# Mutating a minibinder against a thioredoxin-dependent peroxiredoxin

The target was a thioredoxin-dependent peroxiredoxin from Alphaproteobacteria.

Target sequence: MENHQMKPTLPLLCLGFFLGLALSSGGAWAALKLGDAAPDFAVEAAQGGREFPFSLAEALKKGPVVLYFYPKSFTSVCTQEAHEFAENIANFEAAGASVIGLSGDKIETQKEFSASECRDKFPVGADPSLSVAKVYDAAFNVPVMGAAFASRISYVISPEGKILYSYSDSSAEKHIENTLAVVRTWREQHKN

Starting binder: NILHKIIYIITYYIIKYIFKELKRRRRENGGSKKDLIYLDNMEEVVMSEEGISYYTKLFLKLLA

Backbone model:
Amino acid sequence: MENHQMKPTLPLLCLGFFLGLALSSGGAWAALKLGDAAPDFAVEAAQGGREFPFSLAEALKKGPVVLYFYPKSFTSVCTQEAHEFAENIANFEAAGASVIGLSGDKIETQKEFSASECRDKFPVGADPSLSVAKVYDAAFNVPVMGAAFASRISYVISPEGKILYSYSDSSAEKHIENTLAVVRTWREQHKN
Amino acid sequence: NILHKIIYIITYYIIKYIFKELKRRRRENGGSKKDLIYLDNMEEVVMSEEGISYYTKLFLKLLA
Repeated sequence: MENHQMKPTLPLLCLGFFLGLALSSGGAWAALKLGDAAPDFAVEAAQGGREFPFSLAEALKKGPVVLYFYPKSFTSVCTQEAHEFAENIANFEAAGASVIGLSGDKIETQKEFSASECRDKFPVGADPSLSVAKVYDAAFNVPVMGAAFASRISYVISPEGKILYSYSDSSAEKHIENTLAVVRTWREQHKN
Repeated sequence: NILHKIIYIITYYIIKYIFKELKRRRRENGGSKKDLIYLDNMEEVVMSEEGISYYTKLFLKLLA
């Protein structure tokens, strides 16, 4: 095995220091499961650079909601994910669903992100306390930074407030494909 | 300043290498898919501009 026999030097100390940065917190995490009640929430959200109060309960009156958590606006993966949801928003709407993304970013950041990367197509909400992410089991800590972030997890929530689907993956593309398939199946089972 | 920029670039590549090796070792040692997703999530935030800037400051303190 690669049992590196490194000479004790400054590079070894630097490597050991940075190894400590990436240590797993060791926590097992769990997403909410099929049939669980979706925790209600209200957050300040932004779409097309305009902020507004978002209420899950009000959104569910209009149809299923695709709620996706993501770690941080303007990272490459989060930007790709936002682009994919934006490109497919008409497909979600045709299935009767709406989309909202949540991260720990402040509302000022979400205003910029919604305009540039979500392309005015759907809102992103600000959850700087991570209170929503935590109740959805979608938060993780980075201890050295003294900070927490939302995990990349997508949920589909029925109009009755139940979790229909949860999906965790590092890659953005499957989040759109899988959630869209679920909302289309829901529509076939409940509406014409 | 120039020193900060140089240390920033060095920090970026060191952290990138560390995450590459941690993920490789987790795959080889039978790490769960959840563990790899966790590492990918952590890498995403640590490799952001704000994350690298934070670690660059820590690295500069250790060199002083």

All structures and binding changes described here were computed by a model, not measured.

1. The first mutation was F59->I, in binder helix 3, where phenylalanine rested against target C14. The mutant ranked level with the starting design, which remained the incumbent. Isoleucine met target L13 instead, perhaps an equivalent nonpolar contact, while binder N41 lost its hydrogen bond to the backbone of target R152.

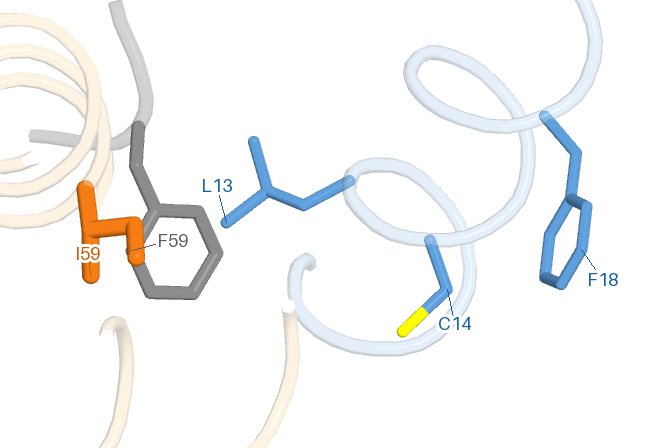
F59->I beside target L13, C14 and F18, with the old side chain gray, the new one orange and target residues blue. Only one of the repeated predictions is pictured each time, with dashes for its possible hydrogen bonds; the text goes by what most predictions agree on, which may be fewer bonds.

2. In T11->I/D40->S, the original threonine grazed target F18, and the aspartate hydrogen-bonded to target S170. Predicted affinity was essentially unchanged, and neither mutation was kept. The new residues only brushed target F17 and S170, respectively, suggesting that the hydrogen bond was dispensable.

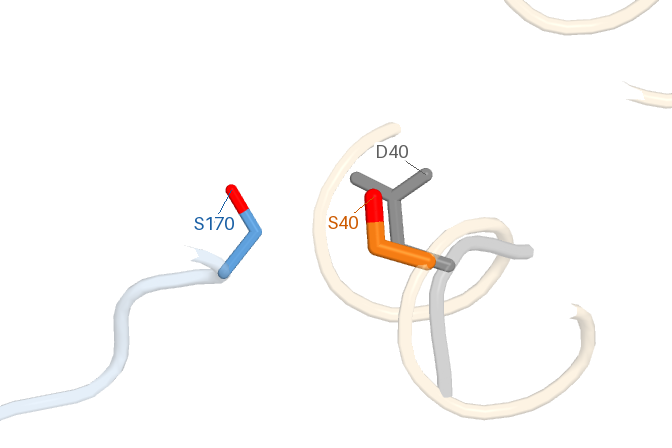
D40->S beside target S170.

3. V45->L lengthened a helix 2 side chain seated against target F140 and F149. The calculation strongly disfavored it, and valine stayed. The mutant could not be docked reliably, possibly because leucine overfilled a space suited to compact, beta-branched valine.

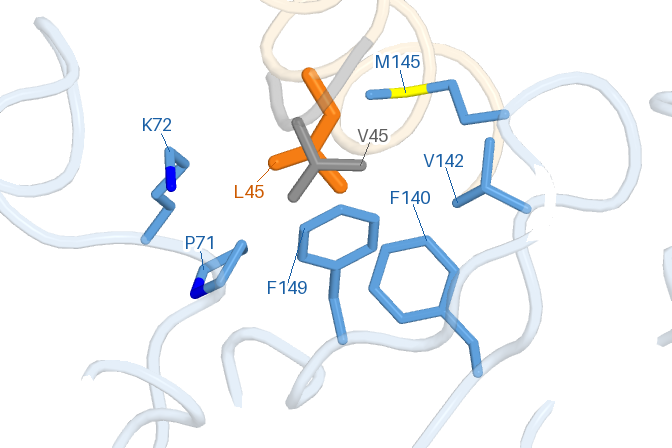
V45->L among target P71, F140, V142 and F149.

4. Y54->F/L58->K replaced a tyrosine that touched target V144 and M145, hydrogen-bonding to the V144 backbone, and a leucine lying on target F17. The mutant ranked about the same and was set aside. Binder F54 still met target M145, K58 skimmed target V144, and N41 lost its bond to target R152. The tyrosine hydroxyl appeared unnecessary.

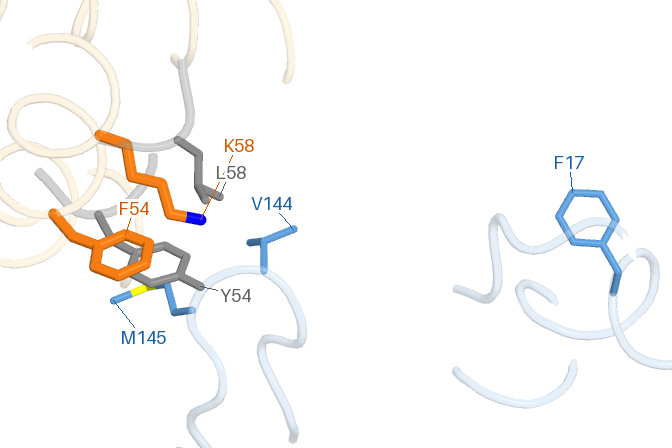
Y54->F/L58->K near target F17, V144 and M145.

5. I15->L moved the branch point of a helix 1 side chain touching target F18. Predicted affinity was higher, making this the incumbent. The leucine only grazed target L19, but binder I14, L22 and Y38 gained contacts with target L15, L23 and G26, respectively, as binder I18 left target F18. The benefit probably came from resettled packing around the helix.

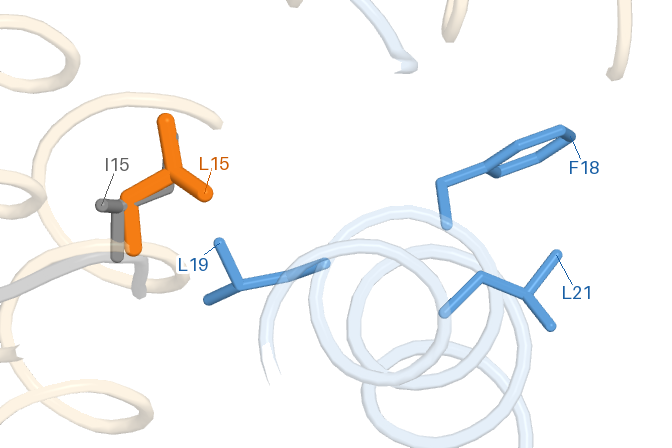
I15->L near target F18, L19 and L21.

6. Next came N41->Q/Y54->F. The asparagine touched target F140 and bonded to the R152 backbone; the tyrosine bonded to the target's V144 backbone. This pair outperformed the incumbent in silico and replaced it. Glutamine kept both interactions and added target S151, while phenylalanine lay on target V144 and M145 without the hydrogen bond. Binder Y38 gained a bond to the backbone of target N141. Glutamine's longer reach plausibly helped, although neither mutation was tested alone.

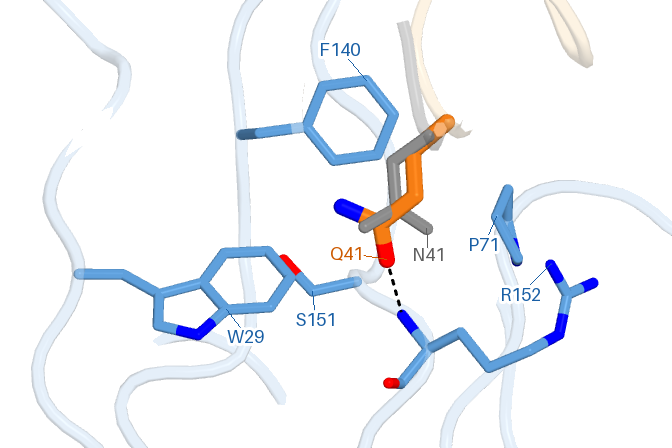
N41->Q among target F140, S151 and R152.

7. I18->E/I37->D/E50->D/Y55->F spanned all three helices. Binder I18 had skimmed target L12 and G16, I37 touched target D169, E50 formed a salt bridge with target K72, and Y55 lay on target V144 and M145. The mutant ranked higher, and all four mutations were carried forward. E18 settled against target G16, while D50 and F55 kept their predecessors' partners. D37 hydrogen-bonded to target S170, and binder K33 gained a salt bridge with target D169. These polar gains may have outweighed repulsion between D37 and that same aspartate, but individual credit could not be assigned.

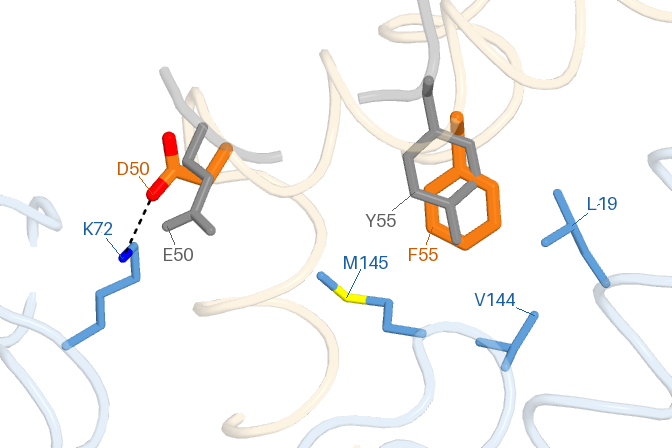
Y55->F/E50->D with target K72, V144 and M145.

8. Y38->L/M42->W replaced a tyrosine that touched target G26, G27 and F140 and bonded to the N141 backbone, and a methionine against target L23 and V142. The calculation had no clear preference, so the incumbent stood. Leucine met target W29 and F140; tryptophan spread across target A22, L23, F140, V142 and P143 and took over the N141 bond. One mutation may have compensated for the other.

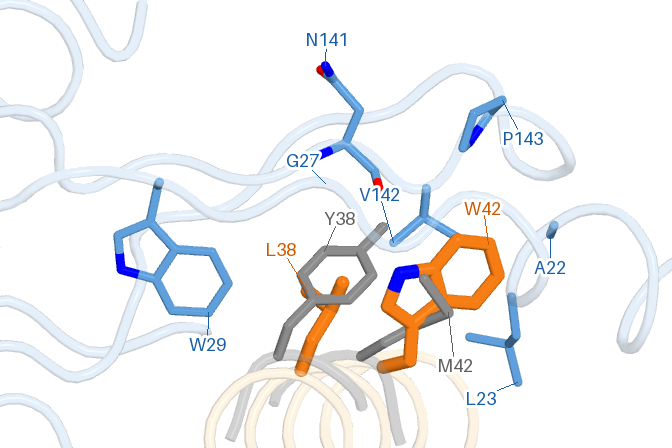
M42->W/Y38->L among target L23, W29, N141 and V142.

9. I10->F put an aromatic ring where isoleucine touched target L12. Predicted affinity hardly moved, and isoleucine was retained. The ring found no lasting partner, while binder F54 gained contact with target V144. Position 10 seemed to contribute little.

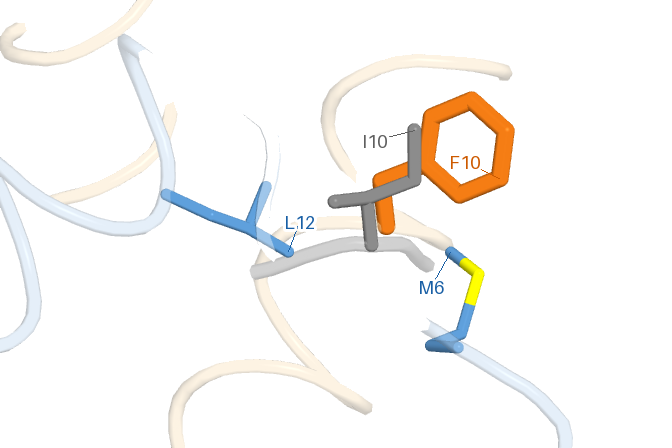
I10->F near target M6 and L12.

10. Y38->T/M42->Y/E44->W/F55->G altered the residues touching target F140, V142, V77 and M145, respectively. Binder E44 also hydrogen-bonded to target T75 and the C78 backbone and formed a salt bridge with target R152. The mutant ranked far lower and was dropped. No dependable bound structure emerged. Losing the carboxylate's network was a plausible cause, but so was replacing a packed ring with helix-weakening glycine.

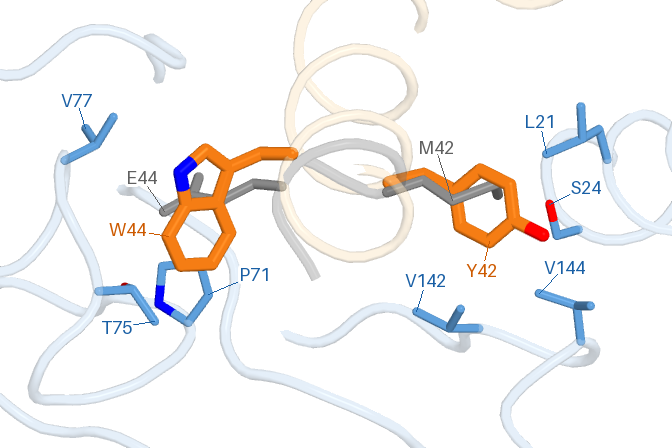
E44->W/M42->Y with target P71, T75, V77 and V142.

11. In E18->G/Q41->I/E44->D/V45->A, the old residues had supplied contact with target G16, the bond to the target's R152 backbone, that carboxylate network, and packing against target P71, F140 and F149. Predicted affinity was much lower, leaving the incumbent in place. The model could not place this binder with confidence. Shortening the helix 2 side chains and removing glutamine's amide may have broken several neighboring interactions together.

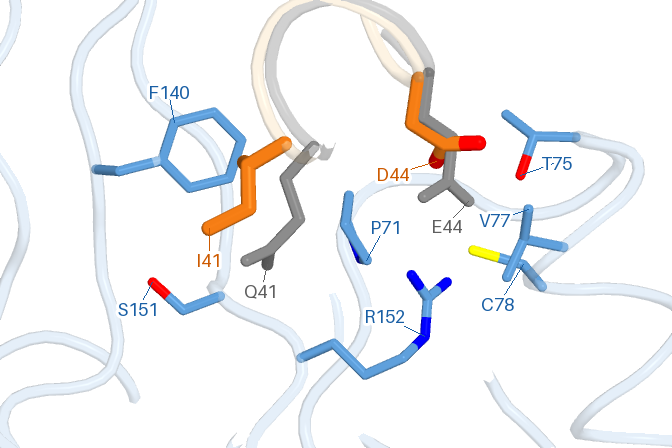
Q41->I/E44->D, overlaid on the incumbent's pose, with target T75, C78, F140 and R152.

12. K34->E/Q41->N reversed the charge of a residue touching target A28 and shortened the glutamine contacting target F140, R152 and S170. This mutant underperformed in silico and was discarded. Glutamate only brushed target W29, and asparagine retained just target F140, without the R152 backbone bond. That supported a role for glutamine's length, though the charge reversal could also have contributed.

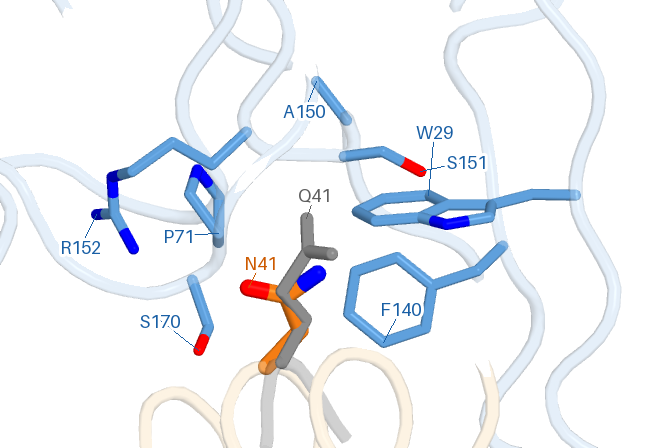
Q41->N among target F140, R152 and S170.

13. D40->L/D50->Y removed two carboxylates, one hydrogen-bonded to target S170 and the other paired with target K72. It ranked far worse, so both aspartates stayed. The binder shifted: leucine still touched target S170, tyrosine had no stable partner, and binder V45, S48 and F54 lost contacts with target P71, K72 and M145, respectively. Binder E49 paired with target K72 instead. Since serine had been tolerated at position 40, losing D50 seemed the likelier cause, although leucine's bulk could not be excluded.

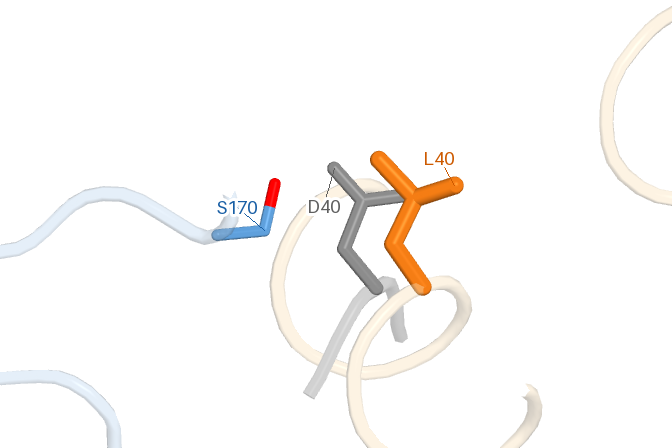
D40->L beside target S170.

14. K34->A/Q41->W/V45->M/V46->A lay entirely within helix 2. Binder K34 had touched target A28, Q41 and V45 shared target F140, and V46 grazed target V142 and M145. Heavily disfavored by the calculation, the mutant was not kept. Its binding geometry was uncertain, but larger side chains at positions 41 and 45 may have crowded the surface around target F140.

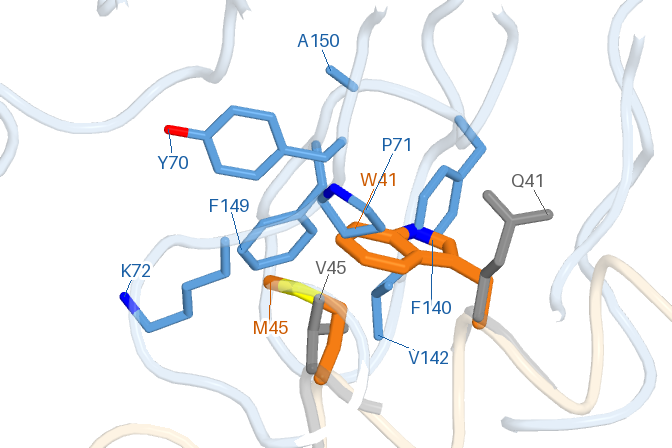
Q41->W/V45->M, overlaid on the incumbent's pose, with target P71, F140 and F149.

15. In L15->I/R26->A/D37->I/Q41->F, the original leucine touched target L19, arginine skimmed target S24, and aspartate and glutamine hydrogen-bonded to target S170 and R152, respectively. Predicted affinity was far lower, and the incumbent held. In a shifted pose, I15 met target F18, A26 had no steady partner, and I37 met target W29 and D169. F41 made broad contact, including target F140 and R152, but its ring could not replace the hydrogen bond. Binder K33 also lost its salt bridge. Nonpolar bulk apparently substituted poorly for these polar interactions.

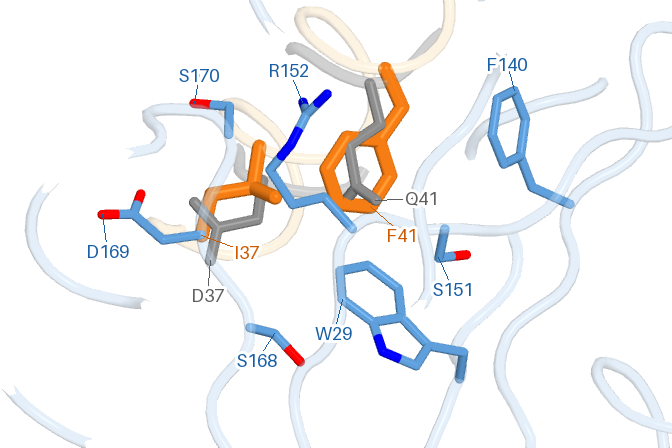
Q41->F/D37->I among target W29, F140, R152, D169 and S170.

16. H4->Y/E18->I/D37->Q/Q41->D changed a histidine without lasting target contact, the glutamate on target G16, and the residues bonded to target S170 and R152. The mutant ranked lower and was not adopted. Neither Y4 nor I18 engaged the target steadily. Q37 bonded to target S168 and the R152 and D169 backbones, and D41 kept the bond to target R152, but binder K33 lost its salt bridge. These mixed changes did not clearly explain the result.

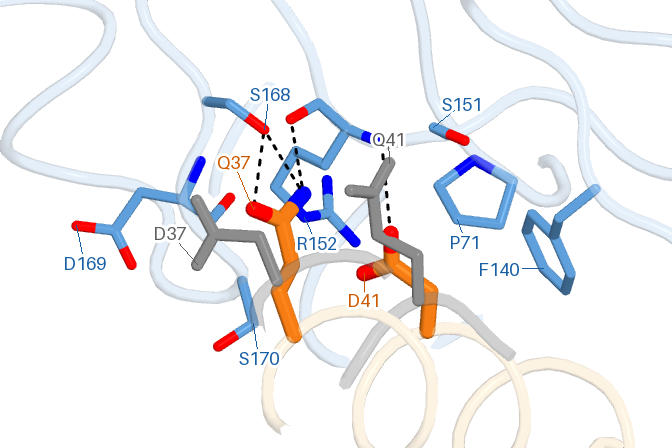
Q41->D/D37->Q among target F140, R152, S168 and D169.

The best design overall was mutant 7, carrying I15->L/I18->E/I37->D/N41->Q/E50->D/Y54->F/Y55->F. Its predicted affinity was far higher than the starting design's, and its interface was modelled with confidence.

Final binder: NILHKIIYIITYYILKYEFKELKRRRRENGGSKKDLDYLDQMEEVVMSEDGISFFTKLFLKLLA

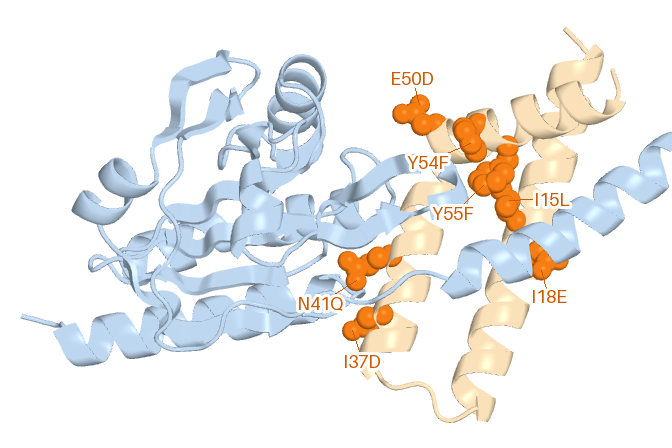
The final complex, with the target pale blue, the binder pale orange and side chains differing from the start as orange spheres.

Against this target, the predictions favored a binder anchored by helix 2. That meant compact valine at 45 against target P71, F140 and F149, glutamine at 41 reaching the target's R152 backbone, and glutamate at 44 engaging target T75, C78 and R152. Of these, only position 45 was tested alone. Polar support came from binder K33 and D37 at target D169 and S170, and from an acidic residue at 50 facing target K72. Nonpolar support came from leucine at 15 on target L19 and aromatic rings at 54 and 55 around target V144 and M145, where hydroxyls appeared unnecessary.

The calculation tolerated some substitutions at binder positions 10, 38, 40, 42 and 59. It disfavored enlarging V45, along with combinations that replaced Q41 or E44 or removed the charge at 50, even when new contacts formed.